Researcher: The starting design is a 74-residue minibinder against D-ribose pyranase.

Target sequence: MKRTALLHADLSRAIAALGHGDMIVIGDAGLPIPPGPLRIDLAVTPGLPAVADVLAAVLSEMQVERALVATEAVERAGGALPGWAGALPVAPQTLSHEEFKRLTRDARAVVRTGECTPYANVILCAGVTF

Starting design: DEELEEEIMELARELGLDEEKIREILAWARRYRDEQGSARAEAKYRAALRWLLAMMRRYRARRREEEAYEAAYN

Co-folded model of the target and the binder:
């Protein structure tokens, strides 16, 4: 599979520095970003970049062992995996959007996209690299 | 490189995007290249520009599709 280059050097550097279990969050345009994580704001205009495009780019550089999405995102998609999450290498676990926001505080980086779909946010948990 | 950045800026103007935001994103990519100064860093910089350009082109296609739908529906 060909690698997709990341747009942002600071994100690429943050991914390279991840330890096992560290988290990267990719969020829609409305996701609040708490103090603590490295803030990476890629939003240009509503709909650009789409969360799916940013997710694919991050996955090309990051080994992911777990992914988390809000229960509300699954409910909105009719109980199925939301379309924007199709590239995930593992079936995501769910948690409430409120708990999602609390976990975001502990992320190494939070990436804001232009995505307009509500609850289009994902936590990516780093796996083991050899 | 300079040609890719010019193409990105031309497309941003065509689409009416926030040019200052696009320049900020380009500046982030350039910072990586300048800090590393290697052929590998140069290659990653160019790939990032192509990725941005590809995303902007997909956005344009979606917008054109929406505009065509609206025109046909009205």
């Amino acid at each position: 599979m060909k690698r997709t280059a990341l747009l942002h050097a600071d994100l690429s550097r943050a991914i390279a520095a991840l330890g096992h279990g560290d988290m990267i969050v990719i969020g829609d345009a409305g996701l609040p970003i708490p103090p603590g994580p490295l803030r990476i704001d890629l939003a240009v205009t509503p709909g650009l970049p789409a969360v799916a495009d940013v997710l694919a780019a991050v996955l090309s550089e990051m080994q992911v062992e777990r992914a988390l999405v809000a229960t509300e995102a699954v409910e909105r998609a009719g109980g199925a995996l939301p379309g924007w999450a199709g590239a995930l290498p593992v079936a995501p676990q769910t948690l409430s959007h409120e708990e999602f926001k609390r976990l975001t505080r502990d992320a190494r980086a939070v990436v804001r996209t232009g995505e307009c779909t509500p609850y289009a946010n994902v936590i990516l948990c780093a796996g083991v690299t050899f | 490189d300079e040609e890719l950045e010019e193409e990105i800026m031309e497309l941003a103007r065509e689409l009416g995007l926030d040019e200052e935001k696009i320049r900020e994103i380009l500046a982030w990519a350039r910072r990586y290249r300048d800090e590393q100064g290697s052929a590998r860093a140069e290659a990653k910089y160019r790939a990032a520009l192509r990725w941005l350009l590809a995303m902007m082109r997909r956005y344009r296609a979606r917008r054109r599709e929406e505009e065509a739908y609206e025109a046909a529906y009205n």

How does it sit?

Modeller: The structures and binding outcomes here are all computed, and none has been measured. The binder's second and third helices meet around target L7. Binder L17, I22 and Y59 lie along the target loop from V44 to L48, while salt bridges reach target D10, R13, D53 and E61. Each mutant is compared with the parent sequence, meaning the best design so far.

Researcher: Binder I25 rests against target L7. Does I25T represent an improvement in binding?

Modeller: No, a predicted regression, with no reliable bound structure. Threonine is smaller and more polar, so it probably covers the leucine less well.

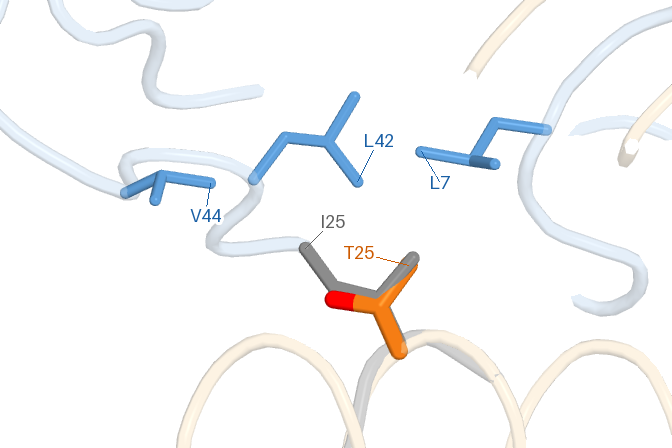
I25T overlaid on the parent's pose near target L7, L42 and V44, with the old side chain gray, the new one orange and target residues blue. Only one of the repeated predictions is pictured each time, with dashes for its possible hydrogen bonds; the text goes by what most predictions agree on, which may be fewer bonds.

Researcher: Binder Y32 touches target A9, and binder R58 pairs with target D53. Does Y32R with R58S improve binding, or is it a liability?

Modeller: It's a predicted liability, and the binder's placement becomes uncertain. Losing either the aromatic contact or the salt bridge could be responsible.

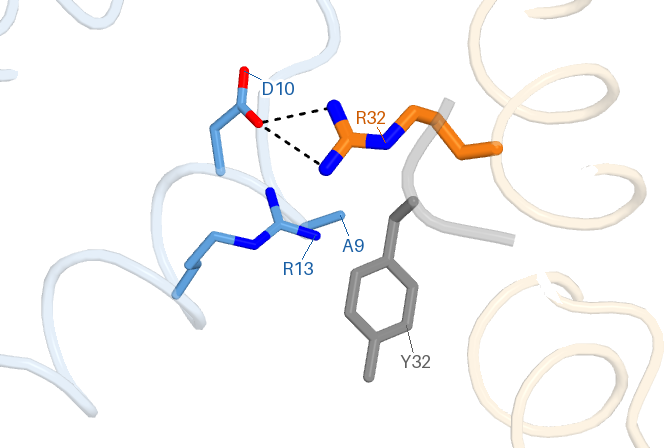
Y32R beside target A9, D10 and R13.

Researcher: Binder A47 grazes target A5, while binder W51 spans target T4, L7, D53, V54 and A57. Would A47S with W51E help or hurt?

Modeller: Hurt, in the prediction, which finds no dependable binding mode. I suspect the glutamate, which replaces a broad ring with negative charge near target D53, but the mutations aren't separated.

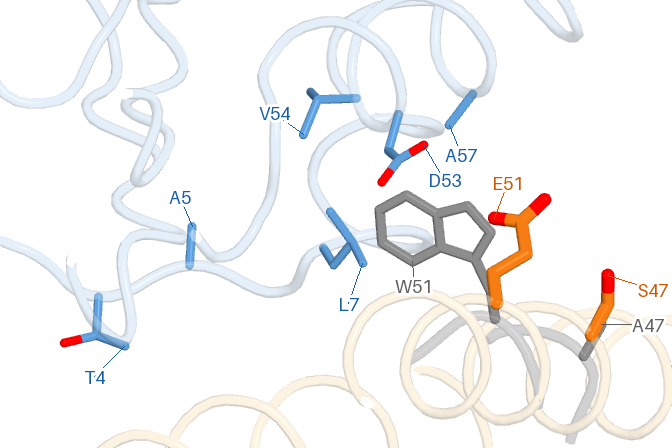
W51E and A47S with target T4, A5, L7, D53, V54 and A57.

Researcher: Binder K21 hydrogen-bonds to the target's D41 backbone and touches its L42 and V44. Binder K44 pairs with target E61. Does K21E with K44Y disrupt association?

Modeller: Yes, predicted association is disrupted, leaving the contacts uncertain. Both mutations remove positive charge near acidic target residues, and either may matter.

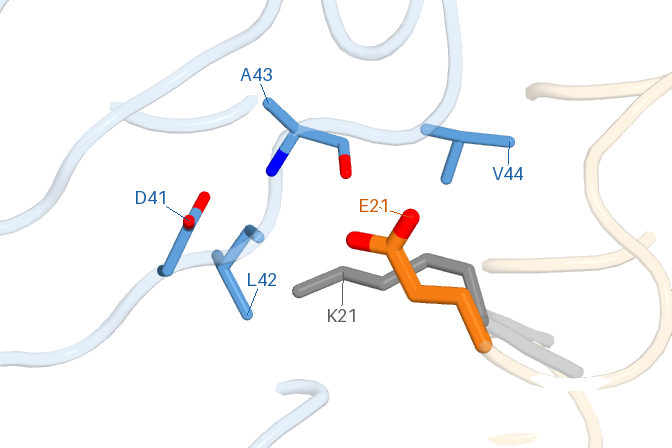
K21E overlaid on the parent's pose beside target D41 through V44.

Researcher: Binder I22 leans on target V44. Does I22R reduce binding?

Modeller: Yes, it reduces predicted binding, and no convincing complex emerges. A long, charged side chain is probably a poor partner for nonpolar valine.

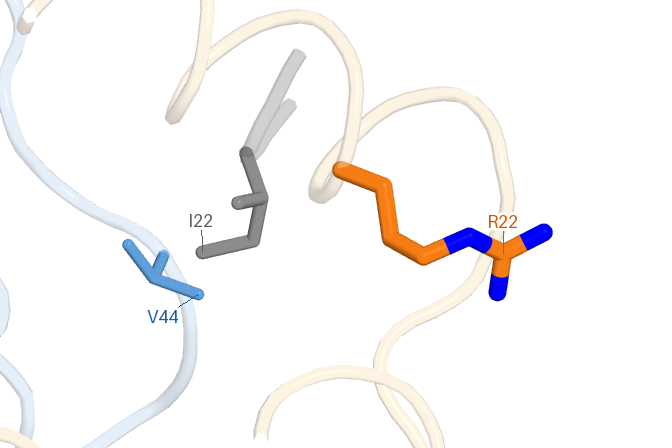
I22R overlaid on the parent's pose near target V44.

Researcher: Binder K21 meets target D41, L42 and V44, and binder Y32 covers target A9. Is K21A with Y32M an improvement?

Modeller: No, a computed regression, with no settled orientation. Alanine cannot make lysine's hydrogen bond and methionine lacks tyrosine's flat ring, so either could contribute.

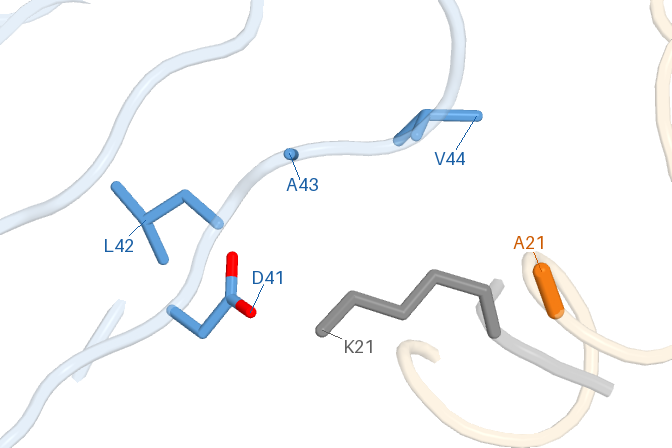
K21A beside target D41 through V44.

Researcher: Binder E35 forms a salt bridge with target R13. Does E35A improve binding, or is it a liability?

Modeller: It's a liability in the model, which cannot place the binder reliably. Since this mutation comes alone, it suggests that the charge pair matters.

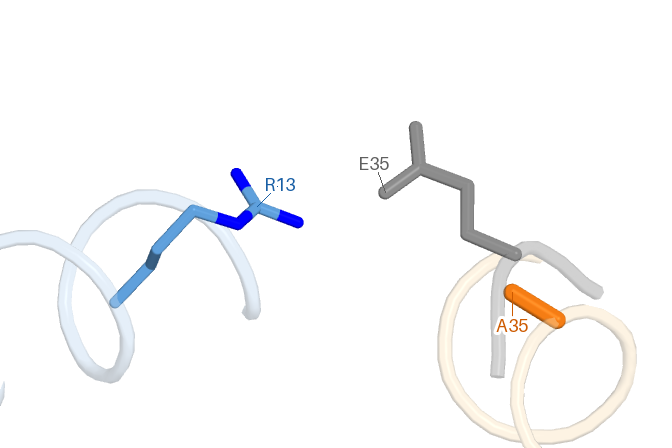
E35A opposite target R13.

Researcher: Binder W28 contacts target H8, D41 and L42, and binder Y59 contacts target T45 and L48. Would W28F with Y59L help or hurt?

Modeller: It's expected to hurt, and the bound arrangement is unclear. Both side chains shrink, possibly leaving the target's loops less well covered.

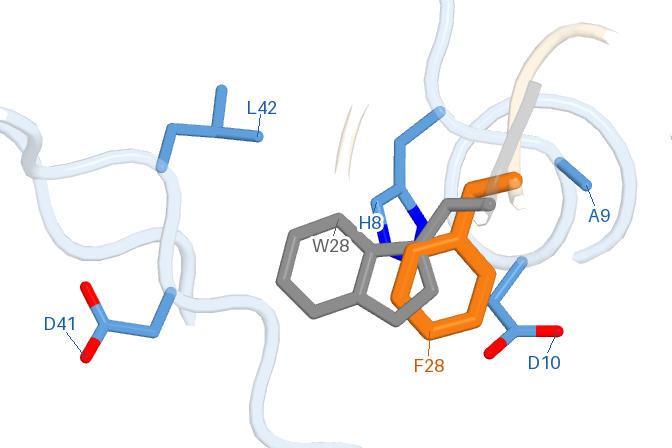
W28F near target H8, A9, D10, D41 and L42.

Researcher: Binder D18, in a loop, has no consistent target contact, while binder I22 touches target V44. Does D18A with I22L disrupt association?

Modeller: No, predicted association is about the same. Leucine still meets target V44, apparently an adequate nonpolar substitute, though binder W51 loses target L7. Neither mutation is kept.

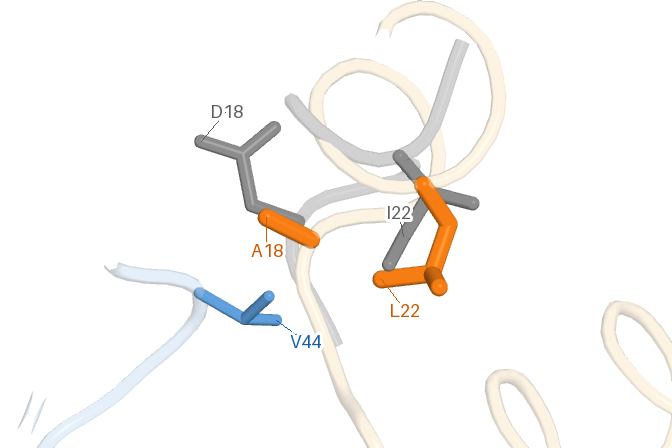
I22L and D18A with target V44.

Researcher: Binder R31 pairs with target D10 but also sits near the positive target R13. Does R31S reduce binding?

Modeller: No, predicted binding holds. Serine makes no lasting target contact, so perhaps losing the attraction and losing the repulsion roughly cancel. The starting design remains the parent sequence.

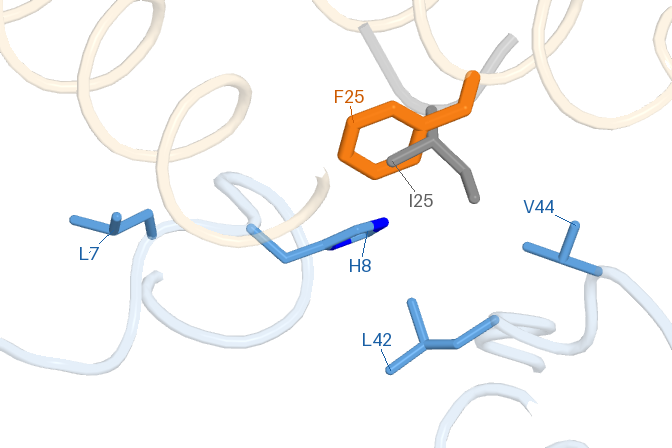
R31S near target H8 and D10.

Researcher: Binder I25 contacts target L7, and binder R58 bridges to target D53. Does I25F with R58H represent an improvement?

Modeller: No, a modelled regression, without a trustworthy docked structure. Phenylalanine may crowd the leucine, or the shorter, mostly neutral histidine may fail to replace the salt bridge.

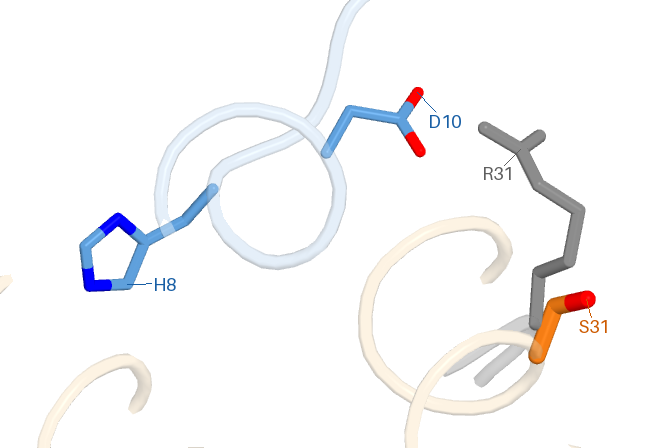
I25F among target L7, H8, L42 and V44.

Researcher: Binder M55, on the third helix, lies against target P49 and D53. Does M55W improve binding, or is it a liability?

Modeller: It's a predicted liability, and the interface is unresolved. There may be too little room for tryptophan's rigid bulk.

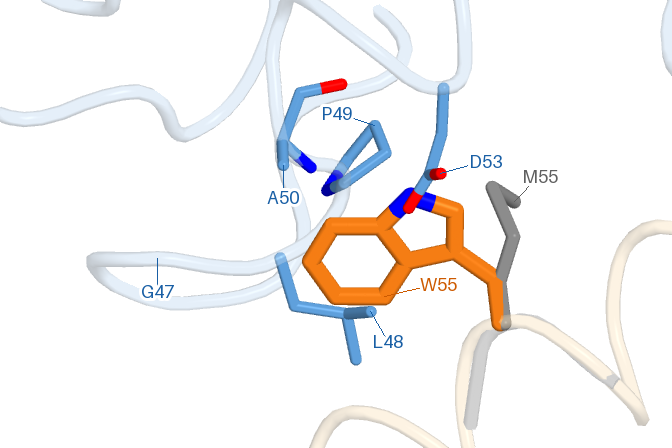
M55W overlaid on the parent's pose near target G47 through A50 and D53.

Researcher: At that same contact with target P49 and D53, would M55A help or hurt?

Modeller: Help, and by a large predicted margin. Alanine keeps target D53 and gives up P49. Meanwhile, binder W51 gains a hydrogen bond to the target's D53 backbone, and binder M56 reaches target L48. The small side chain probably lets the helix settle closer. M55A joins the parent sequence.

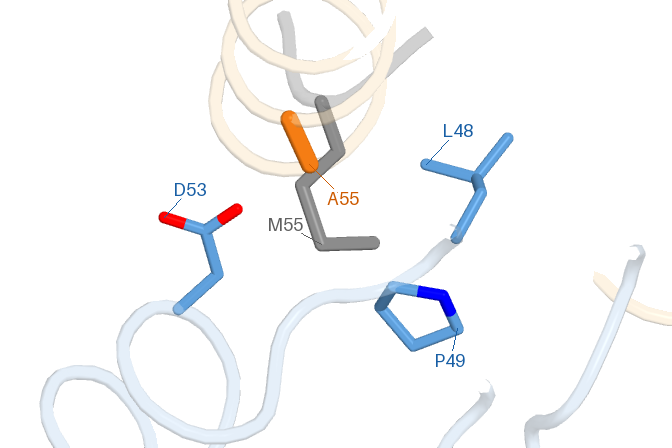
M55A beside target L48, P49 and D53.

Researcher: Binder A48 touches target L7, and binder Y59 now lies along target T45, G47 and L48. Does A48L with Y59W disrupt association?

Modeller: Yes, predicted association is severely disrupted. Tryptophan keeps those loop contacts and adds a hydrogen bond to the target's P46 backbone. But the new leucine only brushes target L6 and L7, and binder I25, W51 and L52 all lose target L7. Bulk at binder position 48 may wedge that cluster open, though neither mutation is tested alone.

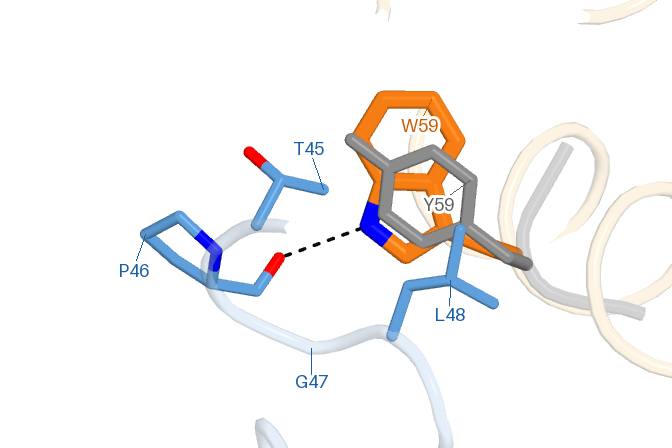
Y59W along target T45 through L48.

Researcher: Binder K21 hydrogen-bonds to the target's D41 backbone and touches its V44. Does K21R reduce binding?

Modeller: No, it increases predicted binding. Arginine retains those contacts, adding a salt bridge to target D41 and a hydrogen bond to the target's A43 backbone. Its broad guanidinium group likely lets it engage backbone and acid together. K21R is carried forward.

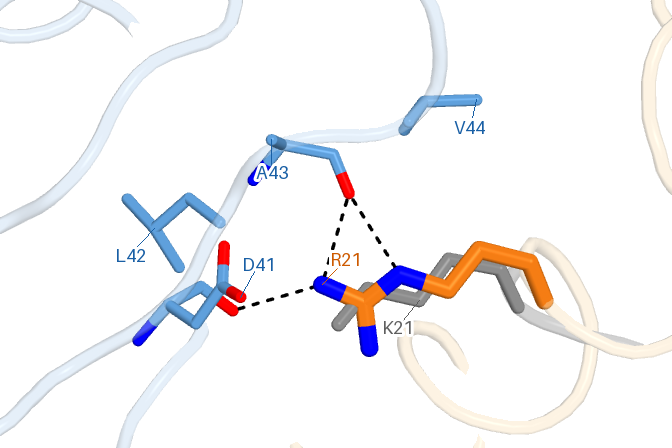
K21R beside target D41 through V44.

Researcher: Binder I25 and A48 both touch target L7. Is I25L with A48S an improvement?

Modeller: Yes, a predicted improvement. Both positions still contact target L7, and serine adds a hydrogen bond to the target's L6 backbone. That compact polar contact may help, as may leucine's different branching, but their contributions can't be separated. Both enter the parent sequence.

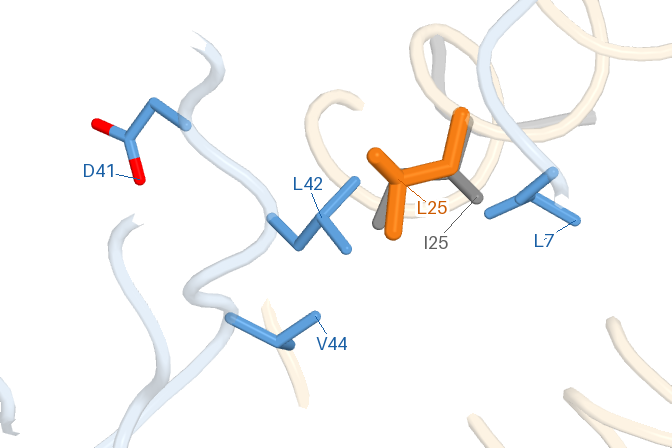
I25L among target L7, D41, L42 and V44.

Researcher: Binder W28 now rests on target H8. Binder W51 covers target L7, P49, D53, V54 and A57 and hydrogen-bonds to that D53's backbone. Does W28E with W51F improve binding, or is it a liability?

Modeller: It's a computed liability. Glutamate keeps target H8 but sits near the likewise negative target D10. Phenylalanine picks up target A5 while losing target P49 and the hydrogen bond. Binder L17, L25 and A55 also lose target V44, L7 and D53, respectively. Repulsion and the smaller ring could both contribute.

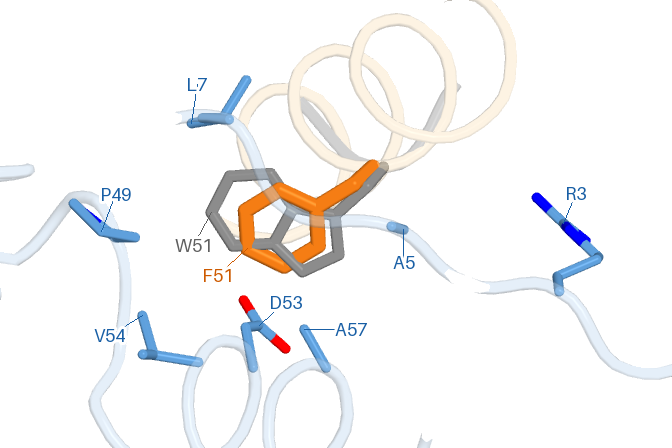
W51F with target R3, A5, L7, P49, D53, V54 and A57.

Researcher: Binder K44 pairs with target E61, and binder W51 has those same contacts. Would K44M with W51F help or hurt?

Modeller: Hurt, by prediction. Methionine loses the salt bridge and only skims target A5 and S12. Phenylalanine, lacking tryptophan's ring NH, again loses the hydrogen bond, along with target P49, and binder A55 loses target D53. The repeated losses suggest that tryptophan matters, although W51F never appears alone.

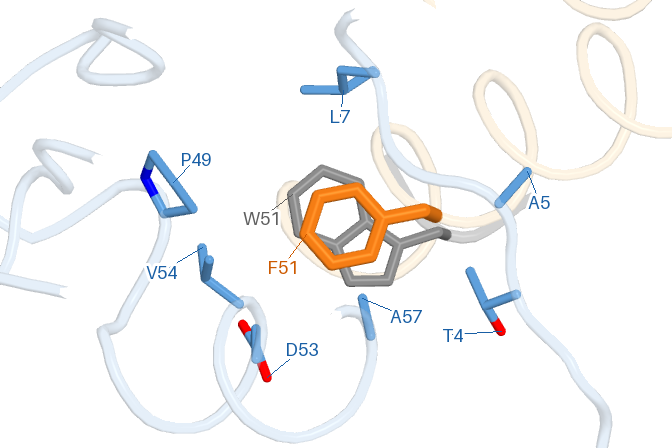
W51F with target T4, A5, L7, P49, D53, V54 and A57.

Researcher: Which design comes out best overall?

Modeller: The one carrying K21R, I25L, A48S and M55A. It is predicted to bind far better than the starting design, and its interface is modelled with confidence.

Final design: DEELEEEIMELARELGLDEERIRELLAWARRYRDEQGSARAEAKYRASLRWLLAAMRRYRARRREEEAYEAAYN

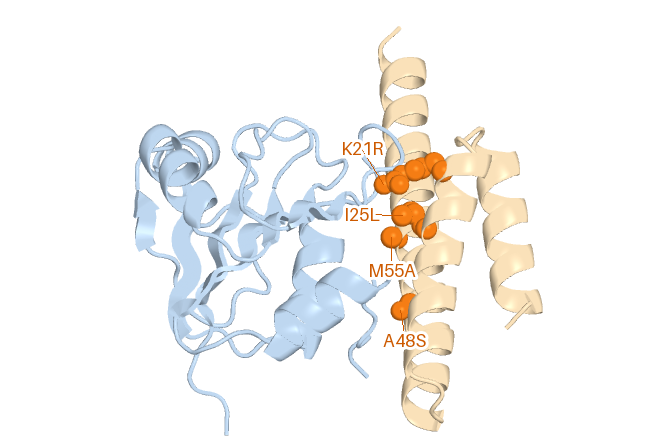
The final complex, with the target pale blue, the binder pale orange and side chains that differ from the start as orange spheres.

Researcher: What does this target want from a binder?

Modeller: The predictions favor a close nonpolar fit around target L7, supplied by binder L25, W51 and L52, with a small residue such as serine at binder position 48. They also favor alanine at binder position 55, the largest single gain, and hydrogen bonds to the target's backbone, like those from binder R21, S48 and W51.

Around that center, they favor isoleucine or leucine at binder position 22 against target V44, and binder E35 opposite target R13. Keeping the binder's aromatic W28, Y32 and Y59 and its positive K44 and R58 looks sensible, though that evidence comes from paired mutations. Binder R31 appears dispensable.

On the binder, the predictions argue against bulk at position 55, threonine at 25 and arginine at 22. Less certainly, they disfavor a large residue at 48 and acidic residues at 21, 28 or 51, near the target's aspartates.